Client: How does a binder grip a site made mostly of loops and crowded with acidic side chains, with little hydrophobic surface between them? The target is the Ypar31 protein from Acinetobacter.

Target sequence: MNEVKAVLLDEHPIHGVIHTAKGELKPFPILAIDDLPLNQWMNQFMEFKDDLSILSLVPAQGWLIDEQENKAAWTLLKTTDDKSSSAIVPLLICPDDLDLTCTTLVVEQVQMDSKIIWKRFGQAVNEINAVVSAVDWRVEDQSFEFERKAFDAAIAHLIELDQAY

Starting minibinder, 81 residues: FNAHVLKLQILAVLKKAQRDGQVTPEEYLAGKAYMKSAVQRLDEGKINARQLKGLAQLVFENVEEEYKRELDAVFLKNFGI

Modelled complex:
């Protein structure tokens, strides 16, 4: 089982100060997987062919400039009452645009009774109605599992940090 | 003002317009590219805030008045114009 928690970084490792439509954002809430911030953690196993670094990306949840895209991103990340489900969840976006159309890294999140599975990872190639609608899957041979209670606690804490900052 | 923040505020209005059906996804992408370049030119001192507002108003020329008012509010907040 992988470990997941919400953490607060003093600054972004590449950009330092991050800018949003509301102004400068510091400090910087993000999920950490096995003690690595999400962008650093994903950088370990995803490759970009472009000049962009995964380390330069920021979370989608709380950061998307559009209210409906942001609300959808939170809804997709959160677990549901369903016995099992699957969703395409945006995790990281380009800080230059803070929208789903520039660079958006996504995961297929599978919910089961006792665990959450991050089954595969890719880059969004299309968006419809405020959500990612097509994905170029880049990593399909590595999956990660979280205990559901721990995942839910981490998301609740991330929401709390997002609201405070 | 901060140029990056200004860019994001303009893009937020344009994205809202696209989501509400006022511009197509293709028009959003084109308008985004245009406004990113225009804000960069402002930041480089090649144009002023009044000129940028005029360029932004061209991008928003065919949307309903609600979005034009939101755009105008961005310029009022950042520049007093």
């Amino acid at each position: 089982m992988n470990e997941v928690k919400a953490v607060l970084l003093d600054e972004h490792p590449i950009h330092g100060v991050i800018h949003t439509a509301k102004g400068e954002l510091k400090p910087f809430p993000i999920l950490a997987i096995d003690d690595l911030p999400l962008n650093q953690w994903m950088n370990q196993f995803m490759e970009f062919k472009d000049d962009l670094s995964i380390l330069s990306l920021v979370p989608a949840q709380g950061w998307l400039i559009d209210e409906q895209e942001n609300k959808a991103a939170w809804t997709l990340l959160k677990t549901t009452d369903d016995k099992s489900s699957s969703a395409i969840v945006p995790l990281l976006i380009c800080p230059d645009d803070l929208d789903l159309t520039c660079t958006t890294l996504v995961v297929e999140q599978v919910q089961m009774d006792s665990k959450i599975i991050w089954k595969r990872f890719g880059q969004a190639v299309n968006e419809i109605n405020a959500v990612v609608s097509a994905v170029d899957w880049r990593v399909e041979d590595q999956s990660f599992e979280f205990e559901r209670k721990a995942f839910d606690a981490a998301i609740a804490h991330l929401i709390e940090l997002d609201q405070a900052y | 003002f901060n140029a990056h923040v200004l860019k994001l505020q303009i893009l937020a209005v344009l994205k809202k317009a696209q989501r509400d059906g006022q511009v197509t996804p293709e028009e959003y992408l084109a308008g985004k590219a245009y406004m990113k370049s225009a804000v960069q030119r402002l930041d480089e001192g090649k144009i002023n805030a009044r000129q940028l507002k005029g360029l932004a108003q061209l991008v928003f020329e065919n949307v309903e008045e609600e979005y034009k008012r939101e755009l105008d509010a961005v310029f009022l907040k950042n520049f007093g114009i």

Consultant: Carboxylates are costly to pull out of water, so an interface has to compensate them or leave them wet. Here the binder's first helix runs from target H19 and A21, past I65, to D66 and Q68. Its second helix faces the acidic loop carrying D96, D97 and D99. Every structure and binding outcome here is a prediction computed from a model, not a measurement. Each variant is built on the best design so far, the baseline, and compared with it.

Client: Binder K36, on the second helix, forms salt bridges with target D96 and D97. What does K36N do?

Consultant: Predicted affinity is lower, so lysine stays. Asparagine only grazes D97, and is probably a poor substitute because it lacks both the reach and the charge.

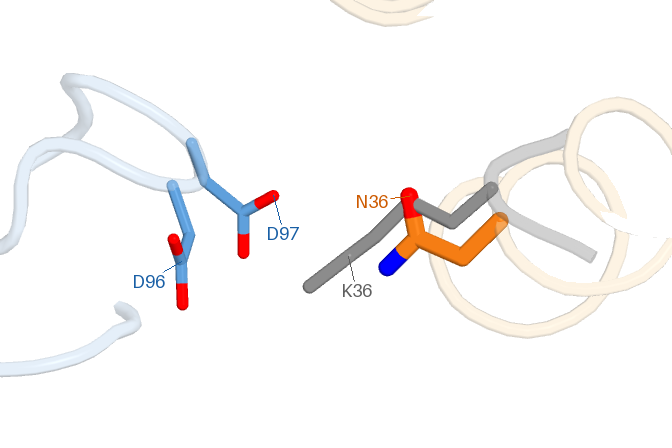
K36N beside target D96 and D97, with the old side chain gray, the new one orange and target residues blue. Only one of the repeated predictions is pictured each time, with dashes for its possible hydrogen bonds; a bond that most other predictions lack is treated as absent in the text.

Client: On the first helix, binder L11 just brushes target I65 and D97. What about L11H?

Consultant: The swap is predicted to be harmless, but brings no gain and is not kept. Histidine makes the same marginal contacts, which may be why it matters so little.

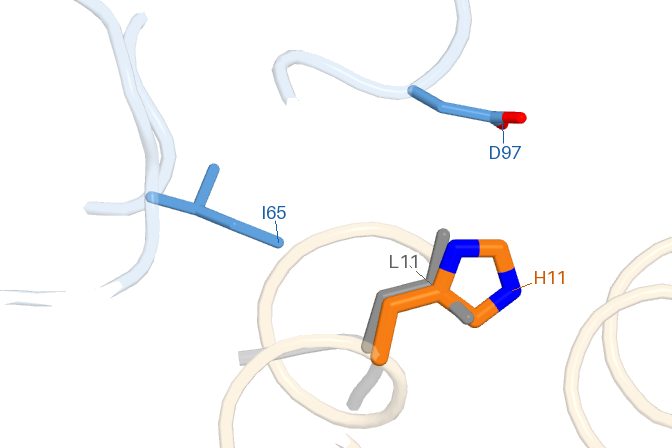
L11H near target I65 and D97.

Client: Binder L8 nestles among target T20, A21, I65, D97 and L98, while binder A12 touches I65 and L29 touches T101. How do L8R, A12S and L29K fare together?

Consultant: They are expected to hurt badly, and the variant has no reliable bound position. Forcing a charge into leucine's partly hydrophobic niche is a plausible cause, though the swaps cannot be separated.

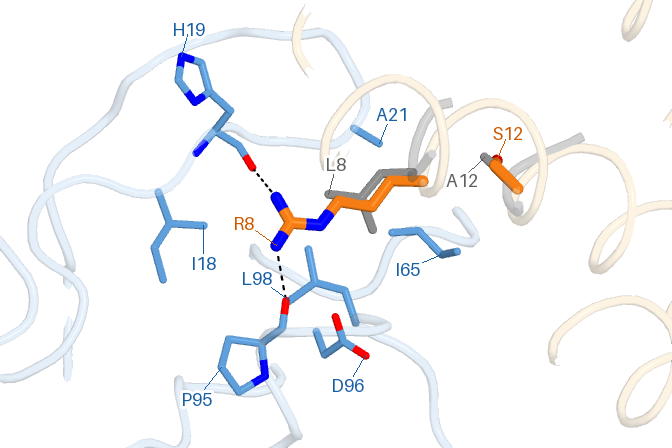
L8R and A12S among target residues including H19, A21, I65 and L98.

Client: Binder K15 bridges to target E69 and E127. Binder K32 bridges to D97 and D99 and hydrogen-bonds to T101. Suppose K15P and K32Y accompany L8F in that niche?

Consultant: Predicted affinity is far lower, and the binder's placement becomes uncertain. Proline may disrupt the helix, phenylalanine may be too bulky, and two positive charges disappear. Any of these could contribute.

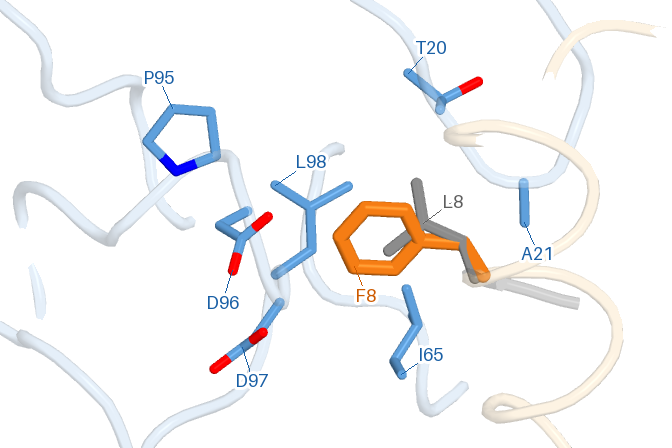
L8F laid onto the earlier design's pose, near target T20, A21, I65, D97 and L98.

Client: Binder P25, on the second helix, has no lasting contact with the target. What happens with P25R?

Consultant: It is predicted to be helpful and enters the baseline. Arginine hydrogen-bonds to target N126 and lies against E127, forming a salt bridge. Its long, positive side chain seems to recruit a strand that proline cannot reach.

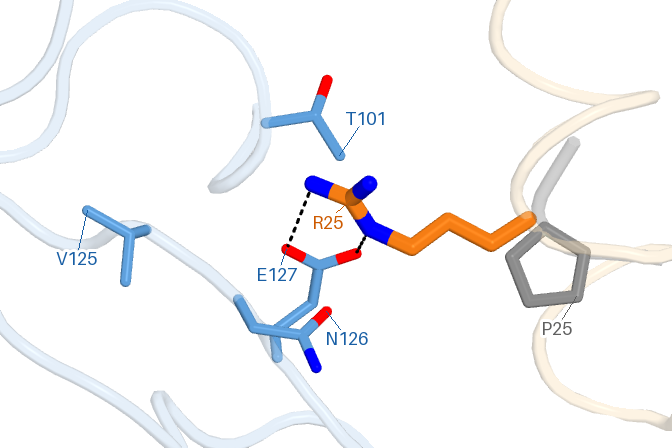
P25R with target T101, V125, N126 and E127.

Client: Binder R19, on the first helix, rests against target D66 and Q68, with a salt bridge to D66. And R19L?

Consultant: Predicted affinity is higher, so L19 joins R25 in the baseline. Leucine still touches D66 and Q68 and adds target N129 and A130. The broader packing apparently outweighs losing both that salt bridge and the one from binder K15 to E127.

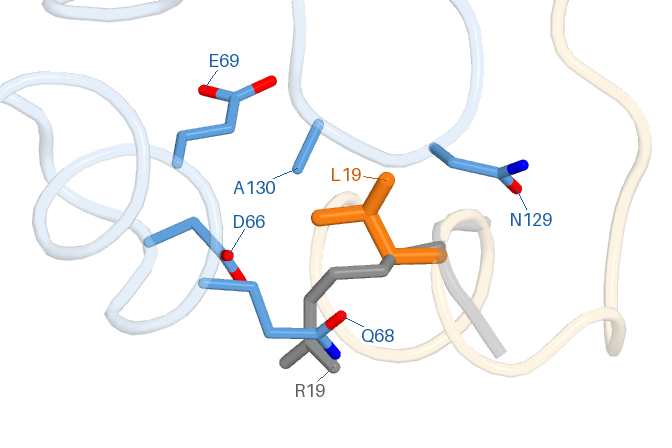
R19L with target D66, Q68, E69, N129 and A130.

Client: Binder H4 now leans on target D96, L29 on T101, and K32 pairs with D97 and D99. What comes of H4S, L29V and K32N?

Consultant: The combination is predicted to be very harmful, leaving no dependable model of the complex. All three side chains shrink. Losing lysine's salt bridges is a reasonable suspect, but its share is unknown.

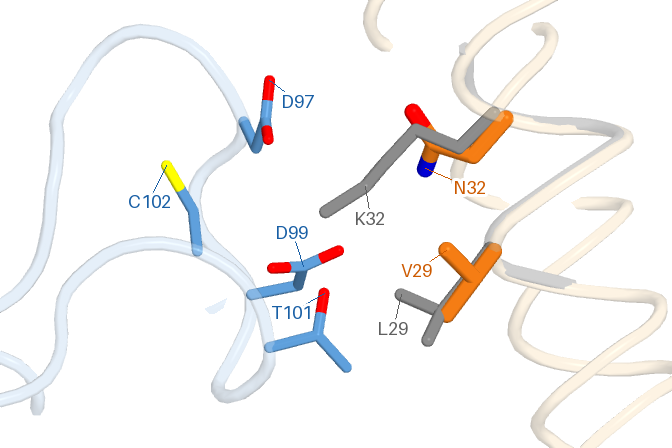
K32N and L29V laid onto the earlier design's pose, beside target D97, D99, T101 and C102.

Client: Binder L8 occupies its niche, R25 holds target N126 and E127, and Y28 hydrogen-bonds to D99 and touches T101. What about L8Q, R25H and Y28P?

Consultant: Predicted affinity is much lower, and no convincing bound arrangement emerges. Possible causes include a polar group in the niche, a lost positive charge and a proline within the second helix.

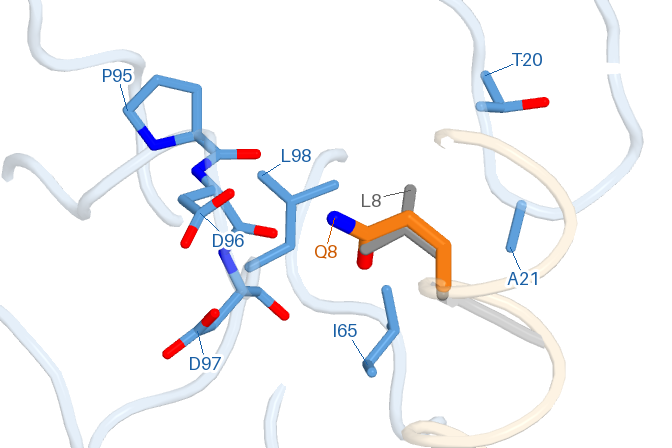
L8Q laid onto the earlier design's pose, among target A21, I65, D97 and L98.

Client: Binder K15 lies against target D66 and E69, with a salt bridge to E69. How does K15H do alone?

Consultant: It is expected to hurt a great deal. Histidine touches both residues but offers E69 a hydrogen bond in place of the salt bridge, and binder L19 loses contact with Q68. Since histidine is mostly neutral, this suggests that charge matters here.

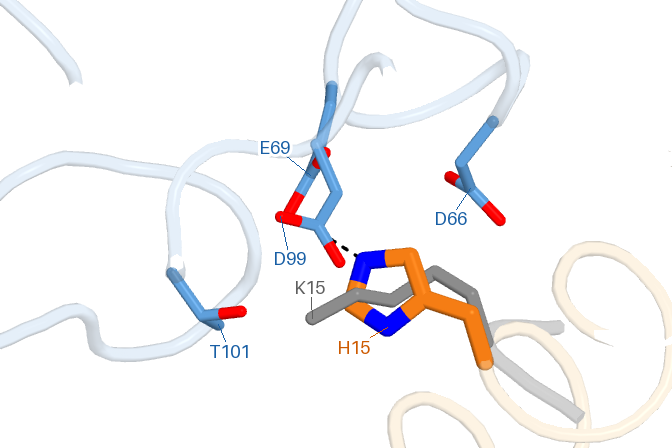
K15H with target D66, E69, D99 and T101.

Client: Binder L11 skims target I65 and D97, L19 covers the patch from D66 to A130, and K32 bridges to D97 and D99. What of L11A, L19A and K32L?

Consultant: Together they are predicted to be strongly harmful, and the binder cannot be placed with confidence. The alanines probably give up packing, while leucine cannot compensate the aspartates.

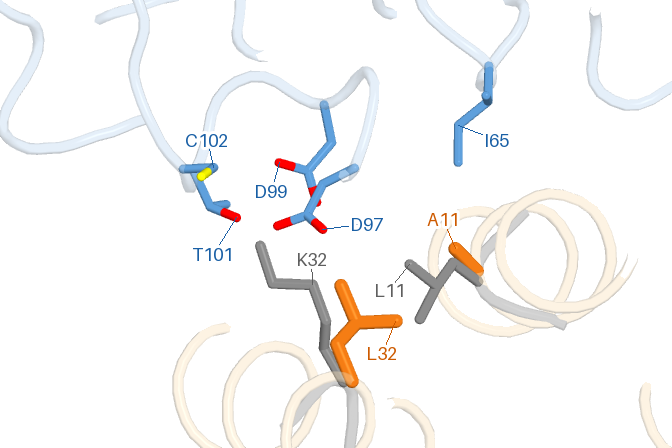
K32L and L11A laid onto the earlier design's pose, near target I65, D97, D99 and T101.

Client: Back at binder K15, the partner of target E69, what does K15E do?

Consultant: Predicted affinity is far lower, with no trustworthy contacts to inspect. Glutamate would likely repel target D66 and E69. Like the histidine variant, this points to a need for positive charge.

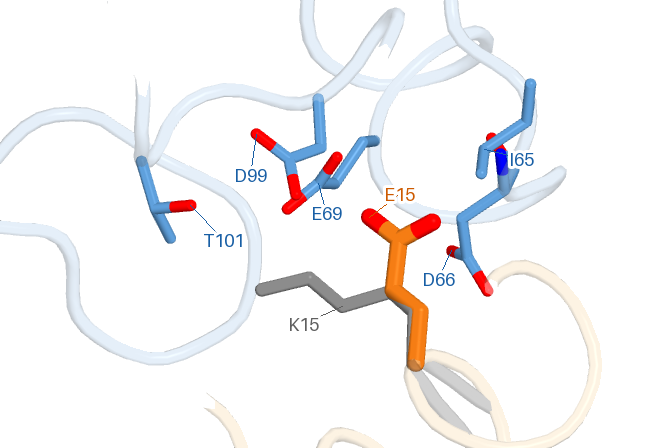
K15E laid onto the earlier design's pose, near target I65, D66, E69 and D99.

Client: Binder K7, on the first helix, forms a salt bridge with target D96 and hydrogen-bonds to its backbone. What about K7R?

Consultant: Predicted affinity is about the same, and the baseline stands. Arginine keeps the backbone bond but bridges to D97, while binder K36 loses its bridges to both aspartates. The charge pairs seem to rearrange without net benefit.

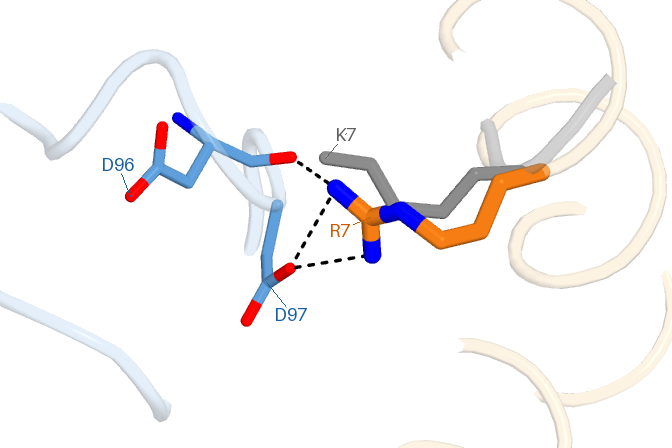
K7R beside target D96 and D97.

Client: Besides K7 on target D96, the binder has K16 grazing D66, and A56 on the third helix without a stable contact. How do K7W, K16R and A56I fare?

Consultant: They are expected to help, and all three enter the baseline. W7 hydrogen-bonds to target D97, R16 bridges to D66 and hydrogen-bonds to Q68, and I56 stays unengaged. Binder H4 gains hydrogen bonds to the backbone of P95 and D96, and L11 settles against I65, although L19 and K36 lose some contacts. The new polar bonds may explain the gain, but no single swap can claim it.

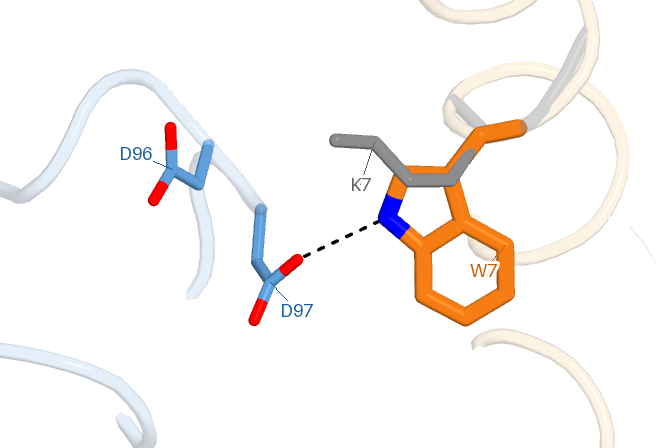
K7W beside target D96 and D97.

Client: Binder R25 hydrogen-bonds to target N126 and pairs with E127. What does R25I do?

Consultant: It is predicted to be harmful, so arginine stays. Isoleucine touches E127 but makes neither polar bond, and binder K15 regains its bridge to E127. As with proline, a nonpolar residue seems to leave this strand underused.

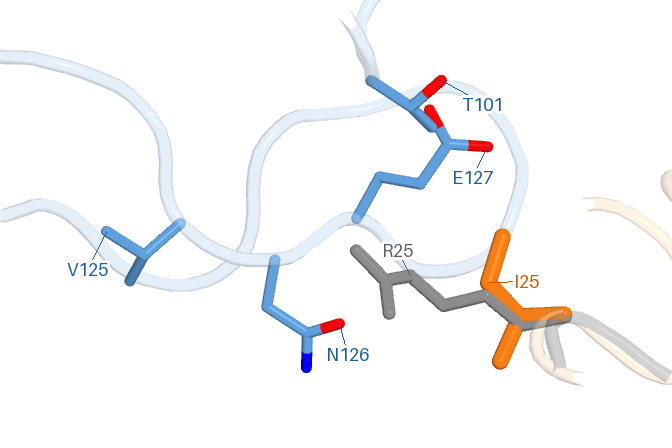
R25I with target T101, V125, N126 and E127.

Client: Binder Q9, on the first helix, touches target A21 and hydrogen-bonds to its backbone. And Q9I?

Consultant: Predicted affinity is much lower. Isoleucine makes no persistent contact, binder N2 loses its hydrogen bond to target H19, and binder H4 loses those to P95 and D96. Glutamine may hold this whole end of the helix in register.

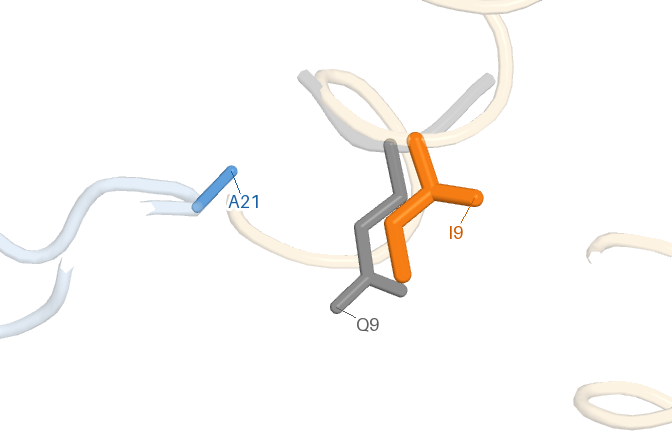
Q9I next to target A21.

Client: Binder H4 bonds to target H19, P95 and D96. L8 sits against H19, T20, A21, D97 and L98, and L19 against D66, E69 and A130. What about H4Y, L8A and L19V?

Consultant: These swaps are expected to hurt severely, and the binding geometry is unresolved. Tyrosine may not reproduce histidine's bonds, and the smaller side chains probably leave gaps.

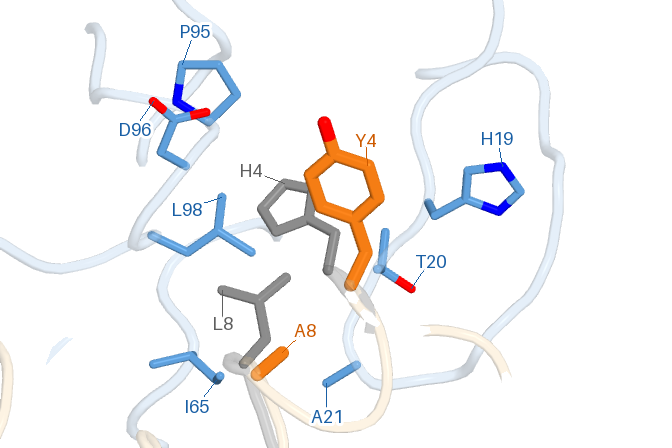
L8A and H4Y among target residues including H19, A21, P95, D96 and L98.

Client: With binder L8 in that niche, R16 on target D66 and Q68, and L29 on T101, what do L8F, R16I and L29T do?

Consultant: They are predicted to be very harmful, with no credible docked arrangement. Crowding by phenylalanine would fit both variants containing it, but losing arginine's bonds or the packing at position 29 could matter too.

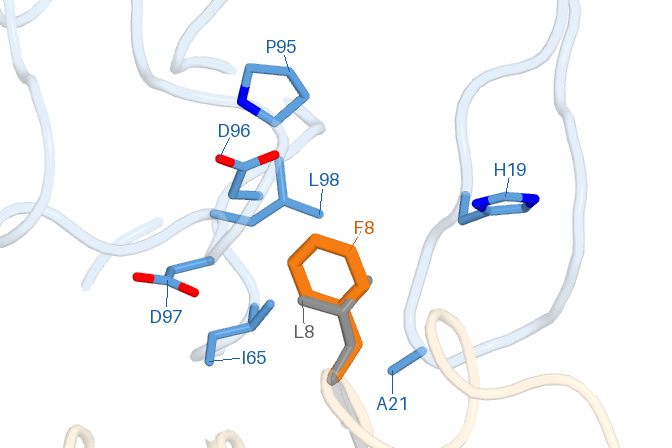
L8F laid onto the earlier design's pose, near target H19, A21, I65, D97 and L98.

Client: Which design comes out best?

Consultant: The one carrying K7W, K16R, R19L, P25R and A56I. Its predicted affinity is far higher than the starting design's, and its interface is modeled with confidence.

Final sequence: FNAHVLWLQILAVLKRAQLDGQVTREEYLAGKAYMKSAVQRLDEGKINARQLKGLIQLVFENVEEEYKRELDAVFLKNFGI

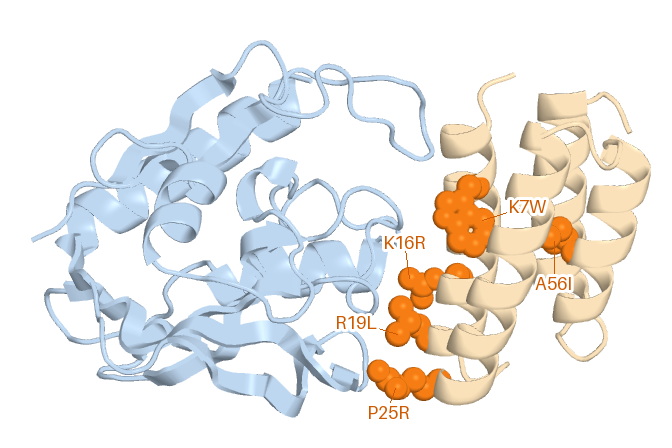
The final complex, with the target pale blue, the binder pale orange and side chains that differ from the start as orange spheres.

Client: So what does this target want from a binder?

Consultant: The predictions favor well-placed positive charges: binder K15 against target E69, R25 against E127 and K36 against D97, each supported by single swaps. Binder K32 at D97 and D99, and R16 at D66, fit the pattern, though they change only in combinations. Charge is not favored everywhere, since leucine outperforms arginine at binder position 19.

They also favor hydrogen bonds to the target's loop backbones, from binder Q9 and probably H4, and leucine at position 8 in the niche by target A21 and L98. Every variant replacing L8 has far lower predicted affinity, though all carry other swaps. The changes to avoid are removing or reversing the charge at binder position 15 and trading the polar bonds at 9 or 25 for a hydrophobic side chain. On less direct evidence, the predictions also disfavor prolines inside the two contact helices.